The target is a DUF302 domain-containing protein from Bacteroidota.

Target sequence: MEFTGIITKTSTQNFEATYQKLKSIIDNNPNLNIMLELDHQANAAKNGLDLRPTRIIVFGNPKLGTPLMQNAQTIGLDLPQKVLVHEDADGTVKVSYNDPLYLKDRHGLSESEEVLSKVVGALDKITSAATEA

Starting nanobody, numbered sequentially along the chain: QVQLVESGGGLVQPGGSLRLSCAASGIIFDDRIIGWYRQAPGKQRELVARSLSGDRAYYADSVKGRFTISRDNDKSTVYLQMNSLKPEDTAVYYCNIIVGYRRGYGAEYSWGQGTQVTVSS

All structures and outcomes here are computed predictions, not laboratory measurements.

## Trial 1

Problem: In the binder's CDR3, Tyr101 lies against target Lys9 and Thr10 and hydrogen-bonds to Thr8's backbone. What does Y101S do?

Solution: Predicted affinity rises, and this becomes the working design. Ser101 hydrogen-bonds to target Thr131 and Thr10's backbone, while binder Arg102 and Gly104 gain backbone bonds to Thr10 and Thr8. The smaller side chain probably lets the loop pair with this target strand.

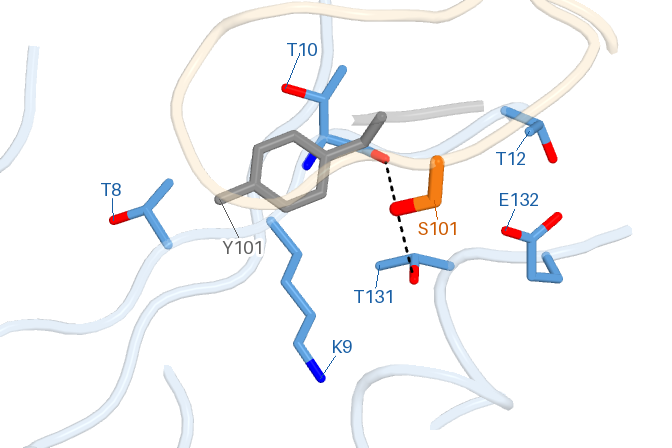
Y101S near target Thr8, Lys9, Thr10 and Thr131, with the old side chain gray, the new one orange and target residues blue. In every panel, a dashed line is a polar contact in that particular model; only those that persist from model to model count as bonds in the text.

## Trial 2

Problem: Binder Ile98 rests on target Thr12, and Gly104's backbone bonds to target Thr8 and Thr10. How does I98T/G104V fare?

Solution: It ranks far worse, with no reliable pose. Valine may distort the strand pairing, though either replacement could be responsible.

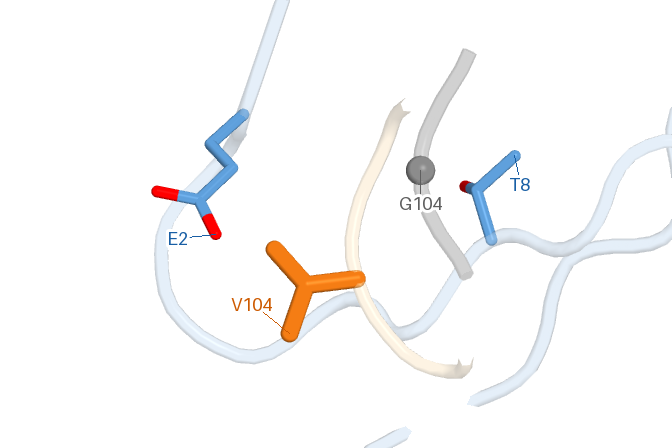
G104V beside target Glu2 and Thr8.

## Trial 3

Problem: Binder Gly100 only grazes target Thr12. What follows from G100W?

Solution: The replacement is predicted to be severely damaging, leaving the binder's placement uncertain. The loop may lack room for tryptophan or need glycine's flexibility.

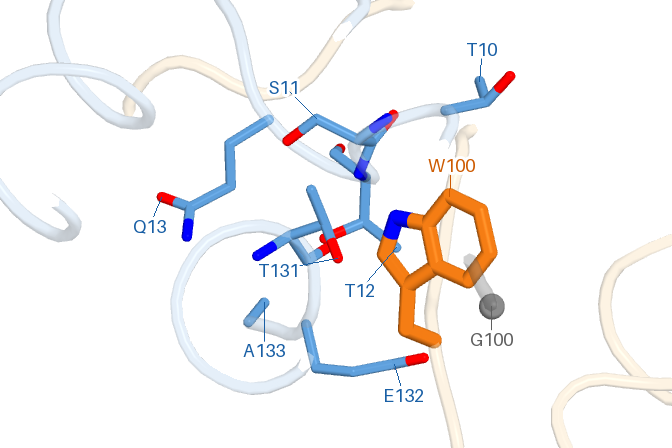
G100W, overlaid on the earlier pose, near target Thr10, Thr12 and Thr131.

## Trial 4

Problem: Arg56 in CDR2 forms a salt bridge with target Glu87, and binder Ile98 contacts target Thr12. What is the effect of R56M/I98S?

Solution: Predicted affinity falls sharply, and no dependable pose emerges. Losing the positive charge, the hydrophobic bulk or both could explain it.

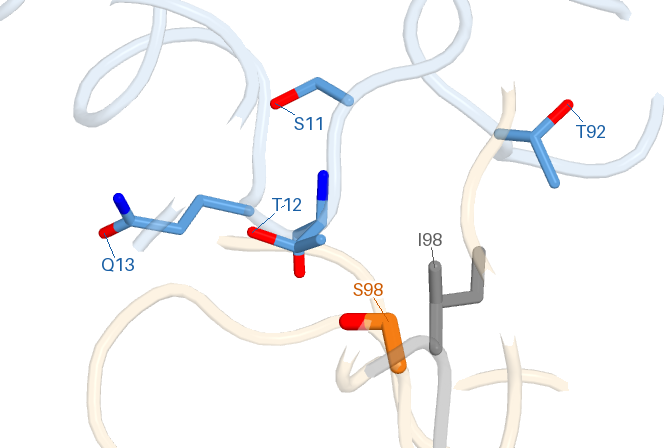
I98S, overlaid on the earlier pose, near target Thr12 and Thr92.

## Trial 5

Problem: Binder Ser53 touches target Asn14 and hydrogen-bonds to Phe15's backbone, while binder Arg103 lies on target Ile7. What about S53N/R103K?

Solution: The pair is predicted to be tolerated, ranking about the same, and is not kept. Asn53 retains the Asn14 contact without the hydrogen bond, and Lys103 just brushes target Thr8 and Lys9. Neither lost contact seems essential.

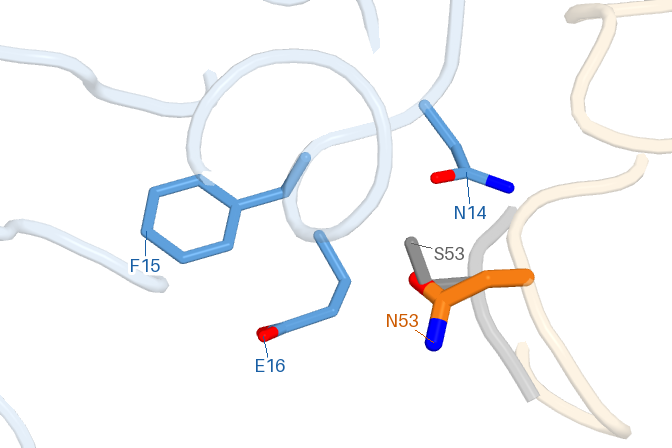
S53N beside target Asn14, Phe15 and Glu16.

## Trial 6

Problem: Ile33 in CDR1 sits against target Thr12, Gln13, Asn14 and Val93, and binder Ser53 meets target Asn14 and Phe15. How does I33N/S53D compare?

Solution: It is predicted to bind better and becomes the working design. Asn33 hydrogen-bonds to the backbone of target Gly91, and Asp53 to that of Glu16. These bonds may outweigh Asp53's closeness to the like-charged target Glu87, along with the loss of binder Arg50's salt bridge to Asp90 and Arg102's bond to Thr10.

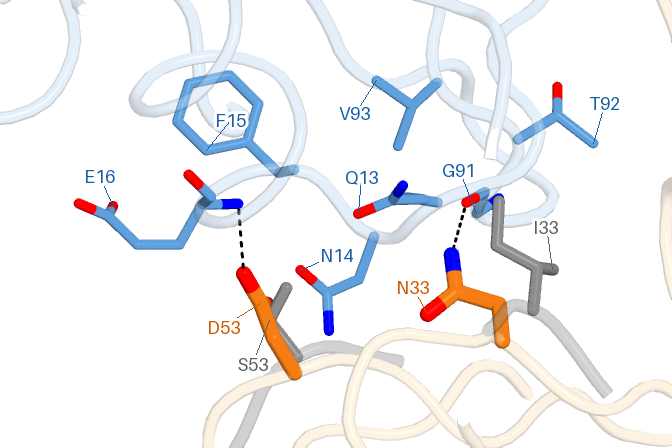
I33N/S53D among target Asn14, Phe15, Glu16 and Gly91.

## Trial 7

Problem: Asp30 in CDR1 scarcely reaches target Asn14, and binder Ser101 hydrogen-bonds to target Thr10's backbone. What does D30N/S101Y bring?

Solution: It is predicted to weaken binding greatly. Asn30 has no stable contact, and Tyr101 lies on target Lys9 and Thr10 without the bond. Binder Tyr105 and Gly106 also lose contacts with that strand. The first trial makes tyrosine the likelier cause, but Asn30 may contribute.

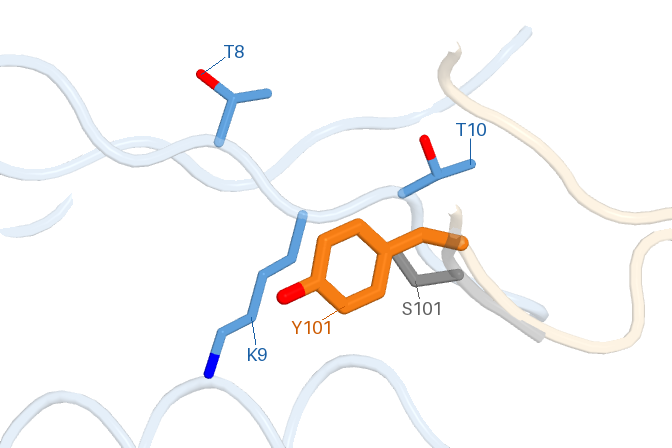
S101Y beside target Thr8, Lys9 and Thr10.

## Trial 8

Problem: Tyr58 in CDR2 covers target Ala89 and Asp90, and Tyr105 in CDR3 touches target Met1, Phe3 and Thr8. How does Y58W/Y105V rank?

Solution: It ranks worse. Trp58 hydrogen-bonds to Ala89's backbone, and Val105 gives up Phe3 while gaining a backbone bond to target Thr10. These contacts do not clearly explain the decline.

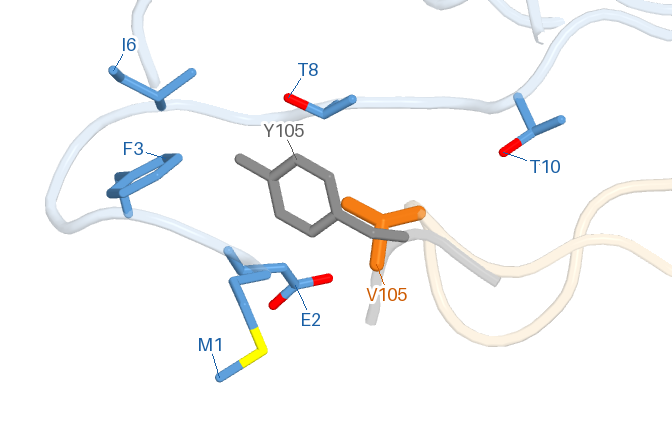
Y105V near target Met1, Phe3, Thr8 and Thr10.

## Trial 9

Problem: In CDR1, Asp31 bonds through its backbone to target Asn14, and Arg32 touches target Thr12 and Gln13, hydrogen-bonding to Thr12's backbone. What happens with D31T/R32L?

Solution: Predicted affinity falls. Thr31 keeps the Asn14 bonds and adds one to Gln13, but Leu32 only skims the surface. Leucine's side chain cannot hydrogen-bond, which may be the cost, though neither replacement is tested alone.

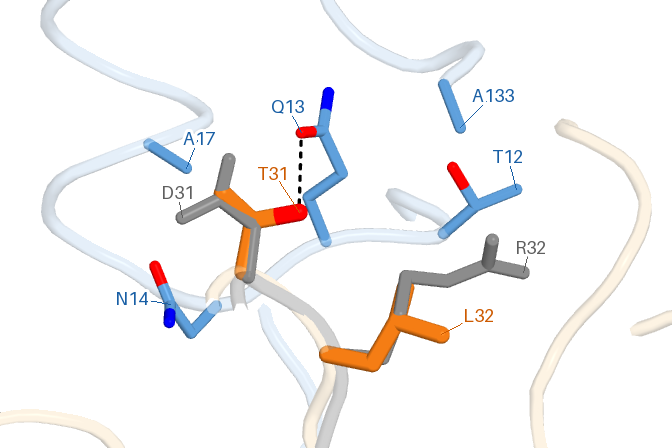
D31T/R32L near target Thr12, Gln13, Asn14 and Ala17.

## Trial 10

Problem: Leu52 in CDR2 rests on target Gly91, and binder Tyr105 on target Met1, Phe3 and Thr8. What comes of L52A/Y105G?

Solution: The pair is predicted to be advantageous and joins the working design. Ala52 makes little contact, and Gly105's backbone bonds to target Thr10. Binder Asn33 gains a backbone bond to target Thr12 and Arg50 reaches Thr92, while Asp31 and Gly106 each lose a bond. Less bulk may let the loops settle more favorably, but the credit cannot be divided.

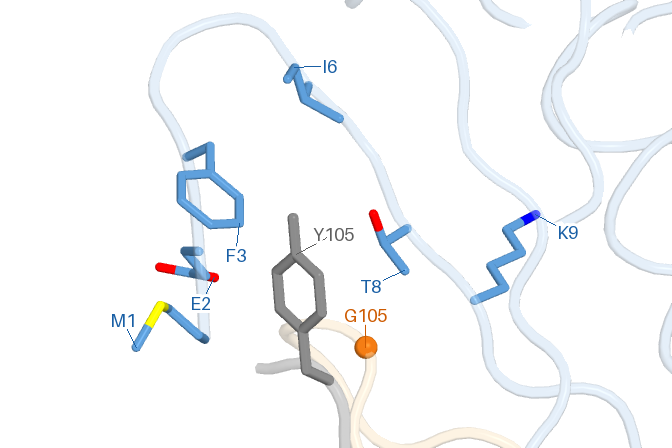
Y105G near target Met1, Phe3 and Thr8.

## Trial 11

Problem: Binder Asp53 hydrogen-bonds to the backbone of target Phe15 and Glu16, close to the acidic Glu87. What does D53S change?

Solution: The variant is predicted to bind worse. Ser53 keeps the bond to Phe15 but not to Glu16. These residues begin a helix, whose exposed backbone NH groups probably suit a carboxylate enough to offset repulsion from Glu87.

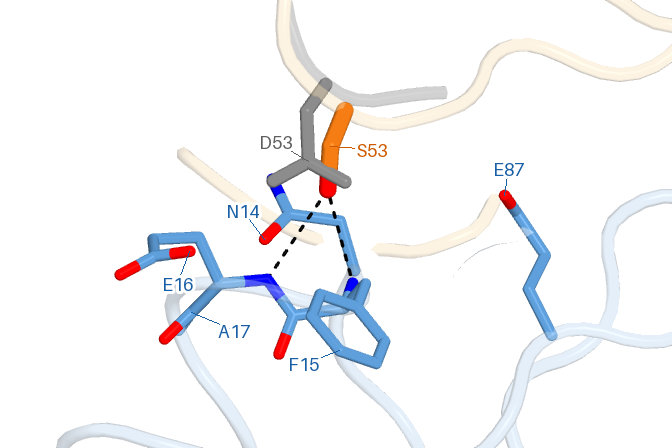
D53S near target Phe15, Glu16 and Glu87.

## Trial 12

Problem: Binder Ile98 now spans target Thr10, Thr12 and Thr92. What does I98T do alone?

Solution: It is predicted to weaken binding. Thr98 reaches only Thr12, probably because it is too short to fill the space among these threonines.

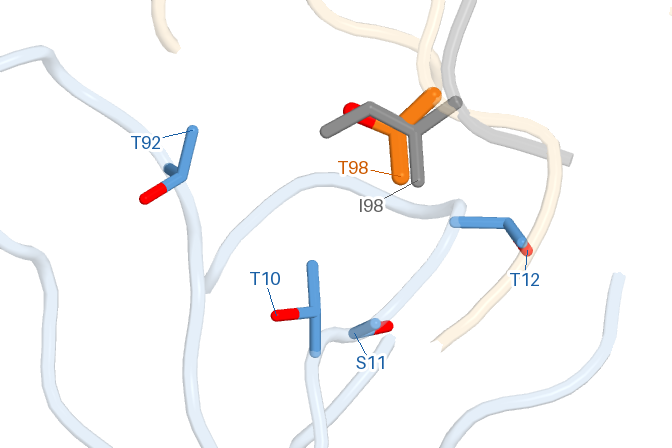
I98T among target Thr10, Thr12 and Thr92.

## Trial 13

Problem: With binder Ile98 against the same target threonines, how does I98M fare?

Solution: Predicted affinity falls steeply. Met98 keeps Thr10 and Thr12 but misses Thr92. Binder Arg32 loses its bond to target Thr12, and Ser101 its packing on Lys9 and Thr10. Hydrophobicity alone seems insufficient, and isoleucine's compact, branched shape probably matters too.

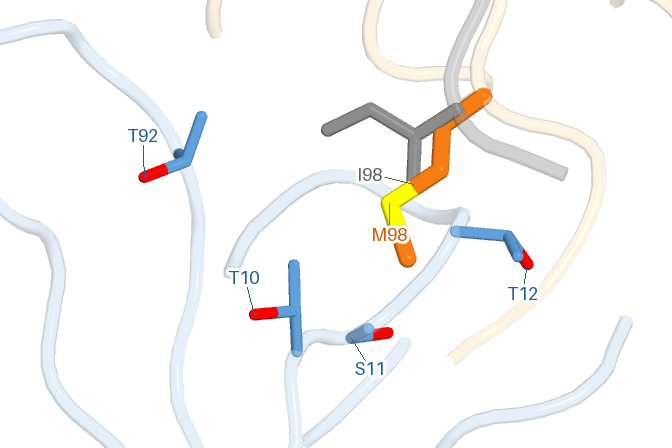
I98M among target Thr10, Thr12 and Thr92.

## Trial 14

Problem: Arg50 in CDR2 hydrogen-bonds to target Asp90's backbone and lies along Gly91 and Thr92, which binder Tyr109 touches lightly. What is the result of R50Q/Y109F?

Solution: It ranks worse. Gln50 contacts Asp90 and Gly91 without the bond, Phe109 has no lasting contact, and binder Asn33 loses its bond to target Thr12. Arginine's reach may be what is missing, although Phe109 could share the blame.

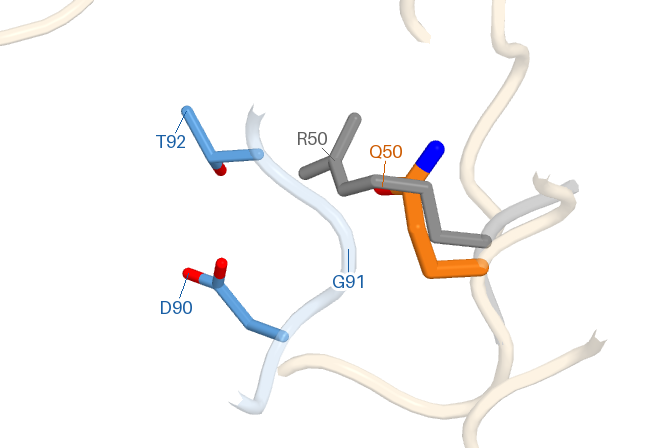
R50Q beside target Asp90, Gly91 and Thr92.

## Trial 15

Problem: Binder Arg50 holds target Asp90, Gly91 and Thr92, while Gly106 in CDR3 hardly touches target Thr10. How does R50L/G106K compare?

Solution: The pair is predicted to be highly damaging and yields no trustworthy pose. Leucine cannot supply arginine's hydrogen bond, and lysine may crowd CDR3, but their effects are not separated.

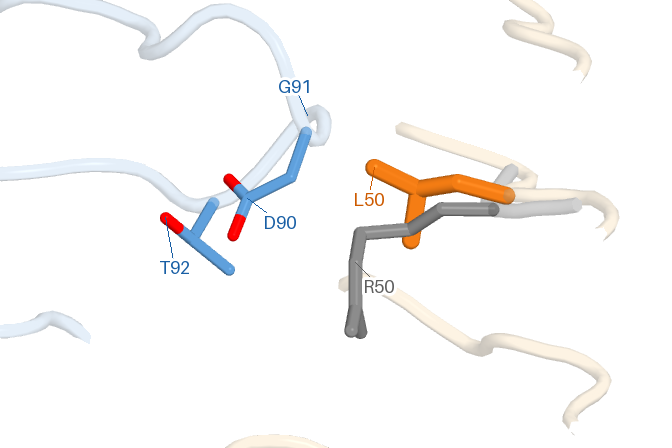
R50L, overlaid on the earlier pose, beside target Asp90, Gly91 and Thr92.

## What the predictions favor

The best design comes from trial 10 and carries I33N/L52A/S53D/Y101S/Y105G. It ranks far better than the start, with a confidently modelled interface.

Final sequence: QVQLVESGGGLVQPGGSLRLSCAASGIIFDDRNIGWYRQAPGKQRELVARSADGDRAYYADSVKGRFTISRDNDKSTVYLQMNSLKPEDTAVYYCNIIVGSRRGGGAEYSWGQGTQVTVSS

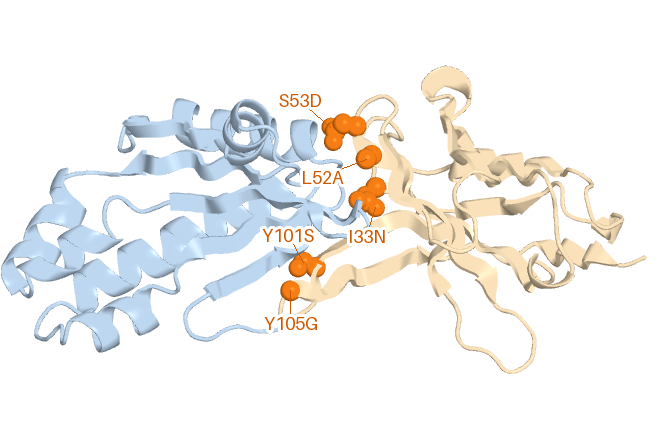
The final complex, with the target pale blue, the binder pale orange and side chains that differ from the start as orange spheres.

The predictions favor a binder that hydrogen-bonds to the target's exposed backbone. Along target Thr8 to Thr10, this suits small CDR3 residues: serine at 101 and glycine at 100, probably also at 104 to 106. Among target Thr10, Thr12 and Thr92, binder position 98 prefers the branched, hydrophobic isoleucine. At the helix beginning with target Phe15 and Glu16, position 53 prefers aspartate to serine.

Evidence from paired replacements is less direct. It supports binder Arg32 and Asn33 at target Thr12, next to Asp31's bonds with Asn14. Around target Glu87 to Thr92, it supports long, basic Arg50 and Arg56, aromatic Tyr58 and small Ala52.

The predictions argue against large aromatics at binder positions 100 and 101, shorter or unbranched side chains at 98 and, more tentatively, uncharged replacements for the arginines at 32, 50 and 56.